Side chains at the interface of an acylphosphatase minibinder

The target was an acylphosphatase from a bilaterian animal: MNHSQRDCREPAAPPRSSMADLFSLDFEIFGLVTGVFFRMHAEQEAVRLGLVGWVKNTYHDTVVGQVQGPVDKVQEMREWLATKGSPFCRIDKAQFNNERPISKLEHEKFRISY

The starting design was a minibinder of 63 residues: QLSKELVFYFADQFYRRYDPANAARKKRETRRRYGRNPNALLRYLRRKYPREFREFYRLALGQ

Modelled complex:
Amino acid sequence: MNHSQRDCREPAAPPRSSMADLFSLDFEIFGLVTGVFFRMHAEQEAVRLGLVGWVKNTYHDTVVGQVQGPVDKVQEMREWLATKGSPFCRIDKAQFNNERPISKLEHEKFRISY
Amino acid sequence: QLSKELVFYFADQFYRRYDPANAARKKRETRRRYGRNPNALLRYLRRKYPREFREFYRLALGQ
């Protein structure tokens, strides 16, 4: 019977207070996601969760961006990006990259880029 | 070209973004006035709020 060894790369447990762990997450969302209010709804959700970062459309009709904030809120945004999106969208795939702890926020607000 | 559903959704989100204090009232008013001709609502918004309309159209429906 193999003992599970604690993985040093495993994210730290959420703190009891609200400020201990900040995370950064990059994303790319595939499907019917351009021309359907997706960036606007991503901004609304990021602001609701207190996240900073950015979002834009690509020339390949995907939506890419970055969110940063408390680990629990980044995880909520991750779930929203993978499963919900805007009312008229269809999410075929969501890719997430560069999930990492950060010592401070790298953006002052959440911004839509063009 | 846009469906009636999409036109009213666009207008609802437009007012929420640029005139949030009146958005609920405008939602009722736009259905009453433009229910038979939703494209007239788009033309009205473009004419009355040309800068906001262009910005929002790009954000909501554009590339």

The site centred on the target's loop residue Phe37. On one side lay Pro87, Phe88 and His41, which the binder met with its first helix. On the other lay Arg39, Asn57, Ile112 and Tyr114, met by the binder's fourth helix and tail. Both helices touched the target's Phe37 and Met40, and binder Arg17 formed a salt bridge with target Glu43.

All structures and outcomes here were computed predictions, not laboratory measurements. Each round made replacements in the best design so far, called the reference, and was compared with it.

Round 1 put leucine in place of Tyr9 and tyrosine in place of Arg58, and scored far below the reference. Tyr9 had rested against the target's Phe37, Pro87 and Phe88 and hydrogen-bonded to His41. Arg58 had lain against target Tyr114, with a backbone hydrogen bond to Arg39. The variant could not be placed reliably on the target, and the effects of the two replacements could not be separated.

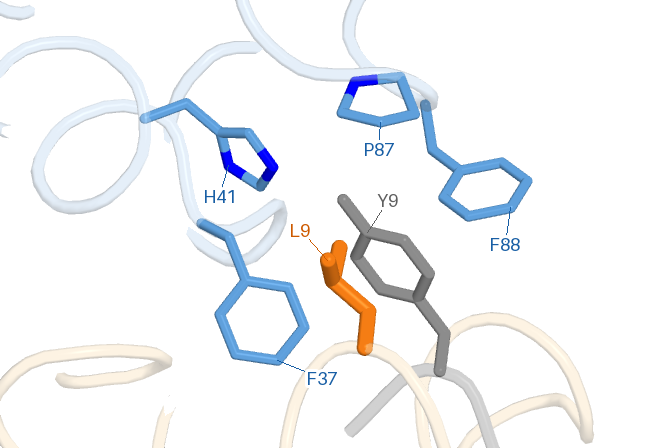
Leucine (orange) in place of binder Tyr9 (gray), with target Phe37, His41, Pro87 and Phe88 (blue). Only one of the repeated predictions is pictured each time, with dashes for its possible hydrogen bonds; the discussion ignores those that don't recur across predictions.

With glutamine in place of Leu6, round 2 scored below the reference. Leucine had touched the target's Phe37 and Phe88, whereas glutamine reached only Phe88, and binder Phe56 also lost touch with Phe37. Binder Tyr9 gained packing against His41, and binder Gln13 a hydrogen bond to target Gln44, but these apparently did not make up for the thinner nonpolar cover on Phe37.

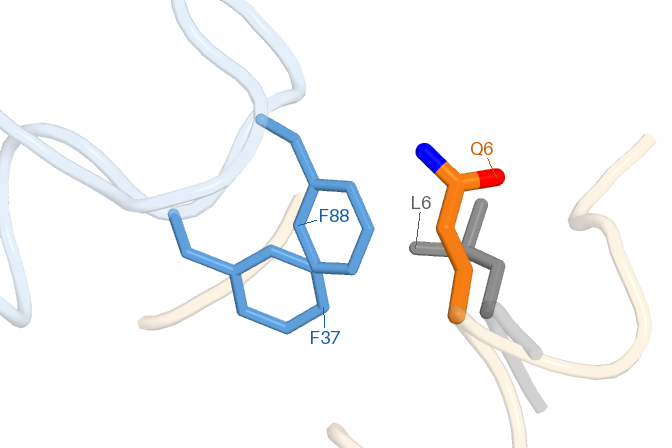
Glutamine in place of Leu6, with target Phe37 and Phe88.

Tyrosine in place of Gly62 sent round 3 far below the reference. This tail glycine had made a backbone hydrogen bond to target Arg39, and the variant had no dependable docked arrangement. A large ring may have been hard to fit where the backbone ran so close to the target.

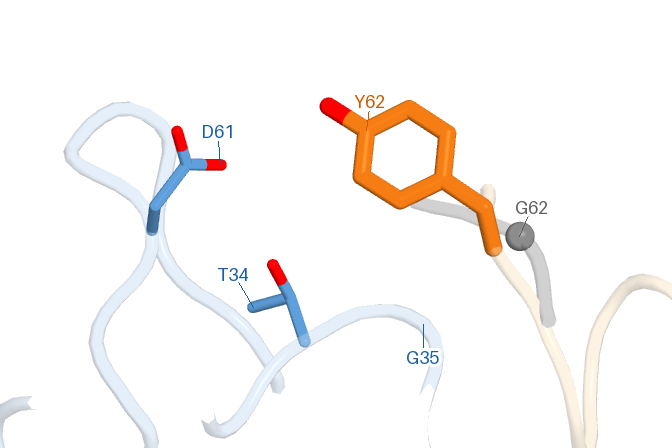
Tyrosine in place of Gly62, with target Thr34, Gly35 and Asp61.

Round 4 tried isoleucine in place of Ala60 and scored far below the reference. Alanine had sat against target Phe37, their backbones joined by a hydrogen bond. Such a bond holds two chains close together, so isoleucine was plausibly too bulky, although the predicted complex was too uncertain to show it.

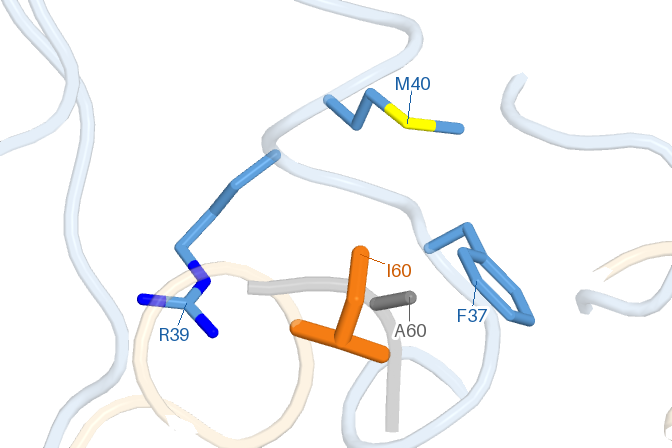
Isoleucine in place of Ala60, with target Phe37, Arg39 and Met40.

In round 5, tyrosine in place of Gln13 and glutamine in place of Leu61 together scored far below the reference. Gln13 had leaned on target Met40 and Leu61 on target Phe37, and no trustworthy placement emerged for the variant. Added bulk beside the methionine or added polarity beside the aromatic ring could have been responsible.

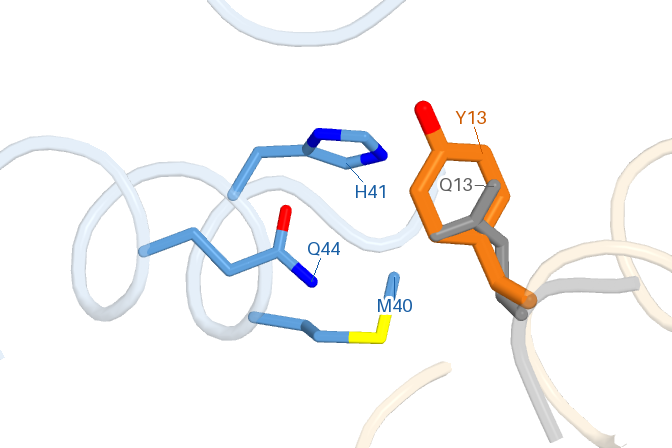
Tyrosine in place of Gln13, with target Met40, His41 and Gln44.

Round 6 combined glutamine in place of Leu59 with threonine in place of Ala60, and scored above the reference. Gln59 kept leucine's contact with target Ile112 but gave up the packing against Arg39 and Met40 and the backbone hydrogen bond to Arg39. Thr60 preserved alanine's interactions with target Phe37 and also reached Met40, while binder Tyr9 lost contact with Pro87. Threonine may have filled a small gap, but neither replacement could be credited alone. Both were carried forward.

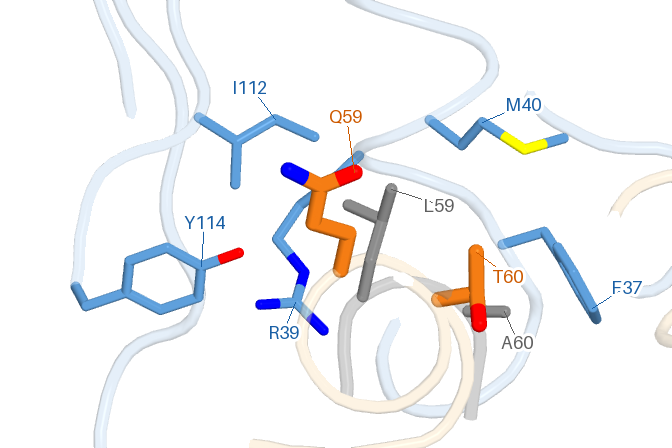
Glutamine in place of Leu59 and threonine in place of Ala60, with target Phe37, Arg39, Met40, Ile112 and Tyr114.

Proline in place of Gln59 and glycine in place of Thr60 left round 7 far below the new reference. The old pair had touched the target's Ile112, Phe37 and Met40; the new pair gave no credible complex. Proline lacks the amide hydrogen that helices use and glycine is very flexible, so the end of the fourth helix may have loosened.

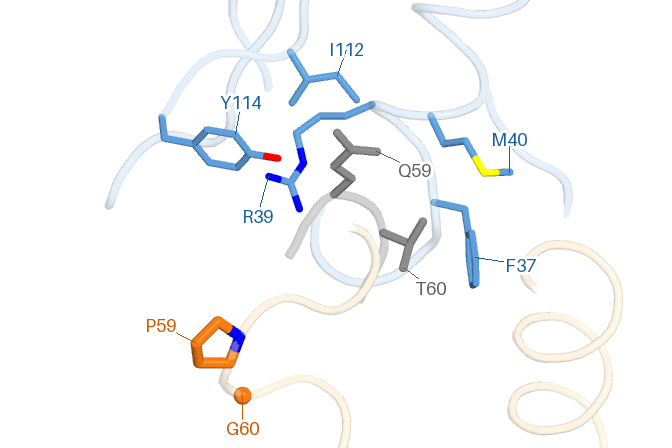
Proline in place of Gln59 and glycine in place of Thr60, laid onto the earlier design's pose, with target Phe37, Arg39, Met40, Ile112 and Tyr114.

Round 8 tested glycine in place of Thr60 alone, and it too scored far below the reference. The backbone hydrogen bond to target Phe37 survived, but the packing against Phe37 and Met40 disappeared. Binder Gln13 also lost Met40, though binder Gly62 gained a backbone hydrogen bond to Asn57. The result suggested that position 60 needed a side chain as well as its backbone bond.

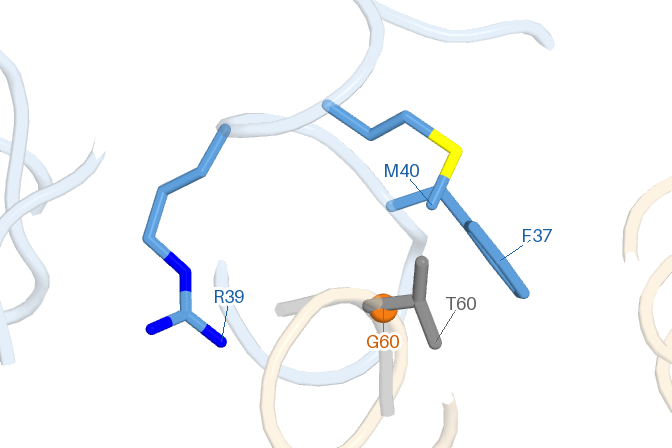
Glycine in place of Thr60, with target Phe37, Arg39 and Met40.

Glutamine in place of Leu6 returned in round 9, scored above the reference and was kept. As before, it held target Phe88 and released Phe37, which binder Phe56 also left. These contacts did not explain the reversal from round 2. The binder now carried Gln59 and Thr60, which perhaps made leucine's cover of Phe37 less necessary. The worth of this replacement depended on the sequence around it.

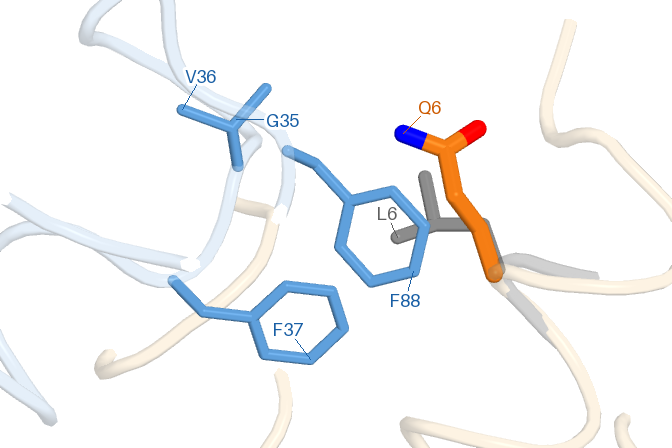
Glutamine in place of Leu6, with target Gly35, Val36, Phe37 and Phe88.

Round 10, with glutamate in place of Gln6, came out below the reference. Both side chains lay against target Phe88, so the contacts offered no explanation. The two are nearly the same shape, and a negative charge may simply have been less welcome than a neutral amide beside a nonpolar ring.

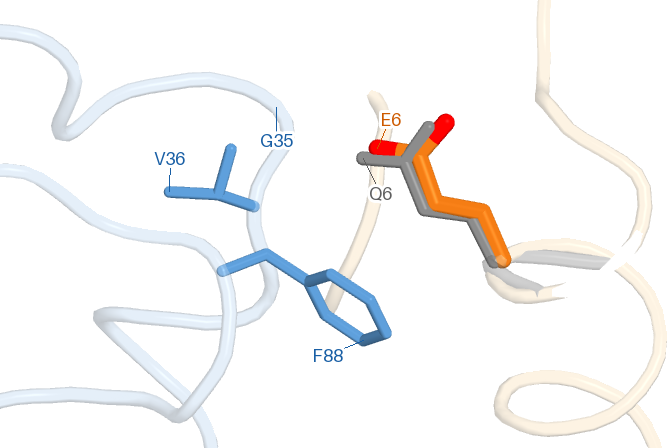
Glutamate in place of Gln6, with target Gly35, Val36 and Phe88.

Aspartate in place of Gly62 lifted round 11 above the reference and was carried forward. It retained the backbone hydrogen bonds that glycine by then made to the target's Arg39 and Asn57. Binder Gln63 switched its own backbone bond from Arg39 to Asn57 and settled against target Thr34. A negative charge near Arg39 may have helped, although no salt bridge was seen. Glycine itself was evidently dispensable, which pointed to bulk as tyrosine's problem in round 3.

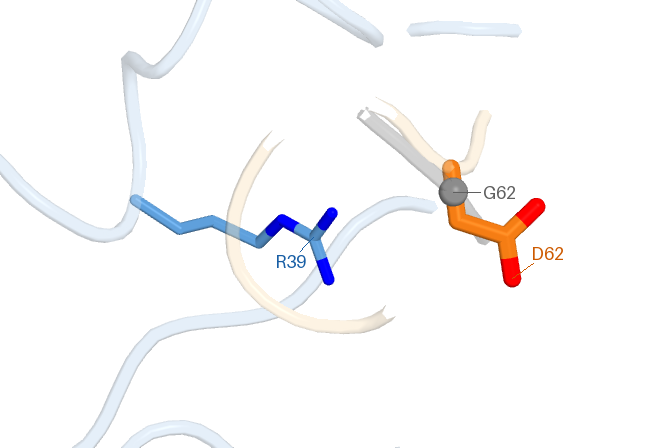
Aspartate in place of Gly62, with target Arg39.

Round 12 restored leucine in place of Gln59 and scored below the reference. Leucine touched target Ile112, just as glutamine had, without regaining its original contacts with Arg39 and Met40. This single replacement showed that glutamine was preferred in this background, though the contacts did not reveal why.

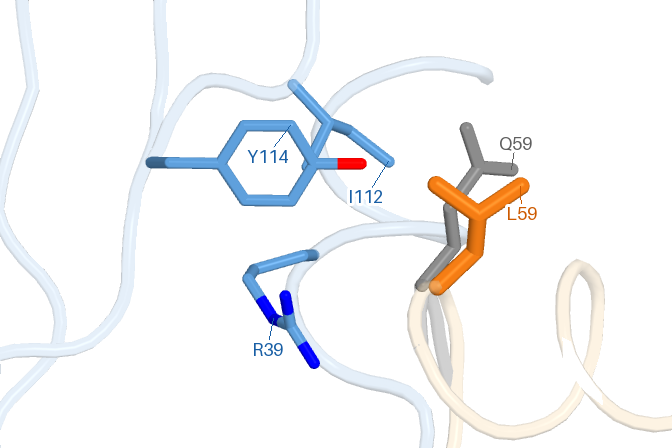
Leucine in place of Gln59, with target Arg39, Ile112 and Tyr114.

With leucine in place of Thr60, round 13 fell far below the reference. Threonine's fit against the target's Phe37 and Met40 gave way to an unreliable placement. Leucine generally suits both helices and nonpolar neighbours, which left its size as the likeliest cause.

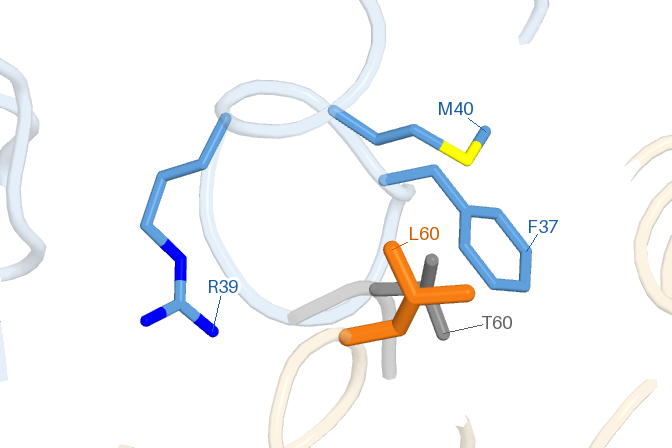
Leucine in place of Thr60, with target Phe37, Arg39 and Met40.

Round 14 put tryptophan in place of Thr60 and also scored far below the reference. Again no convincing complex formed. The large indole ring probably could not be housed while the binder's backbone stayed within hydrogen-bonding distance of target Phe37, in keeping with the results for isoleucine and leucine.

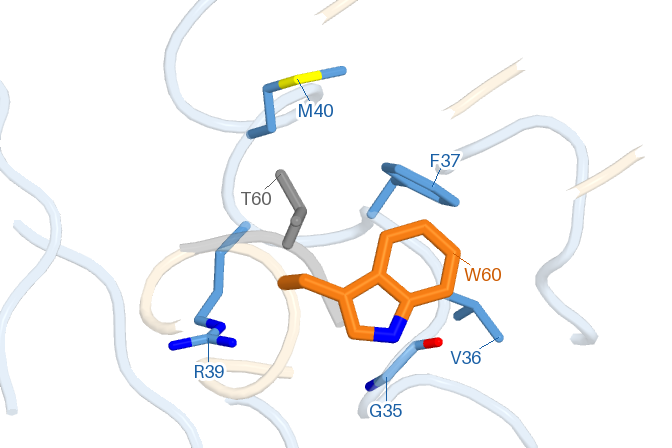
Tryptophan in place of Thr60, laid onto the earlier design's pose, with target Gly35, Val36, Phe37, Arg39 and Met40.

Arginine in place of Glu5 scored about level with the reference in round 15, and glutamate stayed. Either residue rested against target Phe88. Since reversing the charge made little difference, the contact probably relied on the methylene groups that both side chains have.

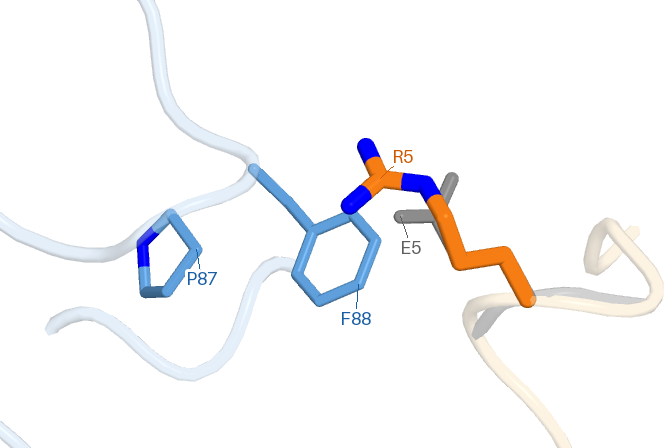
Arginine in place of Glu5, with target Pro87 and Phe88.

In round 16, serine in place of Gln6 scored far below the reference. Glutamine had lain against target Phe88, while serine only grazed that ring and Phe37. Both residues are polar and neutral, so the shorter reach was the likely cost.

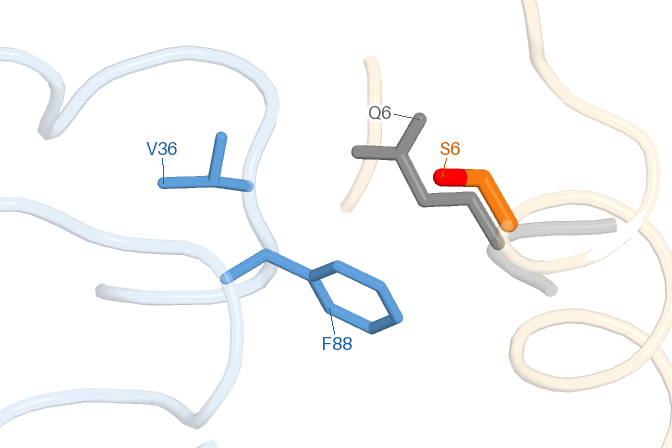
Serine in place of Gln6, with target Val36 and Phe88.

Phenylalanine in place of Tyr9 took round 17 far below the reference. Tyrosine had set its ring against the target's Phe37 and Phe88 and hydrogen-bonded to His41. Removing only the hydroxyl left the binder without a well-defined position, suggesting that this hydrogen bond was an anchor. The leucine of round 1 had lacked the same group.

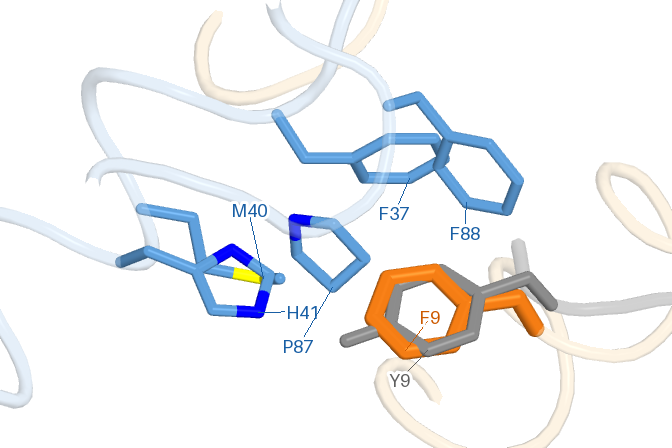
Phenylalanine in place of Tyr9, with target Phe37, Met40, His41, Pro87 and Phe88.

Round 18 introduced serine in place of Phe10 and scored far below the reference. Phe10 had pressed against target Phe37, and the variant could not be docked with any certainty. A small polar side chain presumably could not stand in for the ring, whether at the interface or in supporting the binder's own fold.

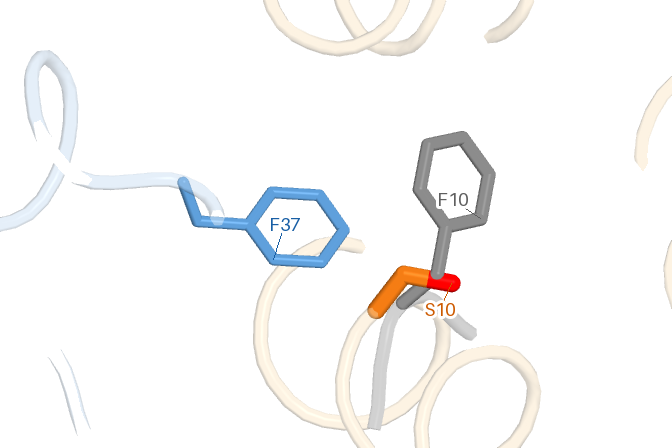
Serine in place of Phe10, with target Phe37.

The best design overall was the one from round 11: QLSKEQVFYFADQFYRRYDPANAARKKRETRRRYGRNPNALLRYLRRKYPREFREFYRQTLDQ

It carried glutamine in place of Leu6, glutamine in place of Leu59, threonine in place of Ala60 and aspartate in place of Gly62. It scored far above the starting design, and its interface was predicted with confidence, though without the original salt bridge from binder Arg17.

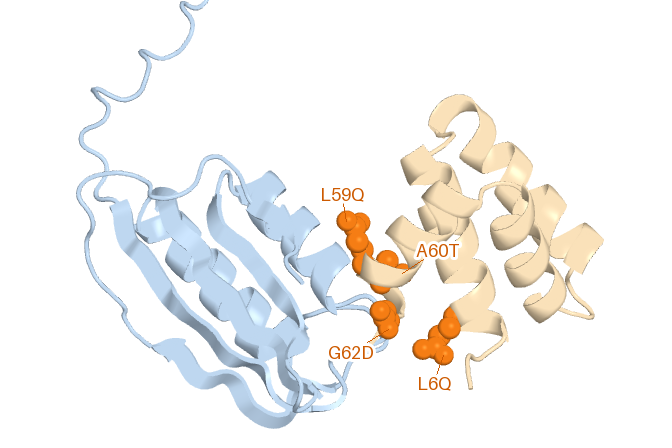
The whole final complex, with the target pale blue, the binder pale orange and the side chains that differ from the start as orange spheres.

Against this target, the predictions favored a binder that surrounded Phe37 from two helices, using Tyr9 and Phe10 from the first and Thr60 and Leu61 from the fourth. Position 9 called for tyrosine, with its hydroxyl available to target His41, and position 10 fared far better with an aromatic ring than with serine. Position 60 called for a small side chain, threonine in the best design, that could touch the target's Phe37 and Met40 while preserving the hydrogen bond between the backbones.

Around that centre, the predictions favored polar residues: glutamine at binder position 59 against target Ile112, aspartate at 62 with its backbone bonded to target Arg39 and Asn57, and, once Gln59 and Thr60 were present, glutamine at 6 against target Phe88. Binder position 5 accepted either charge. The choices to avoid were glycine or bulky side chains at 60, tyrosine at 62, serine or glutamate at 6, and loss of the hydroxyl at 9 or the ring at 10.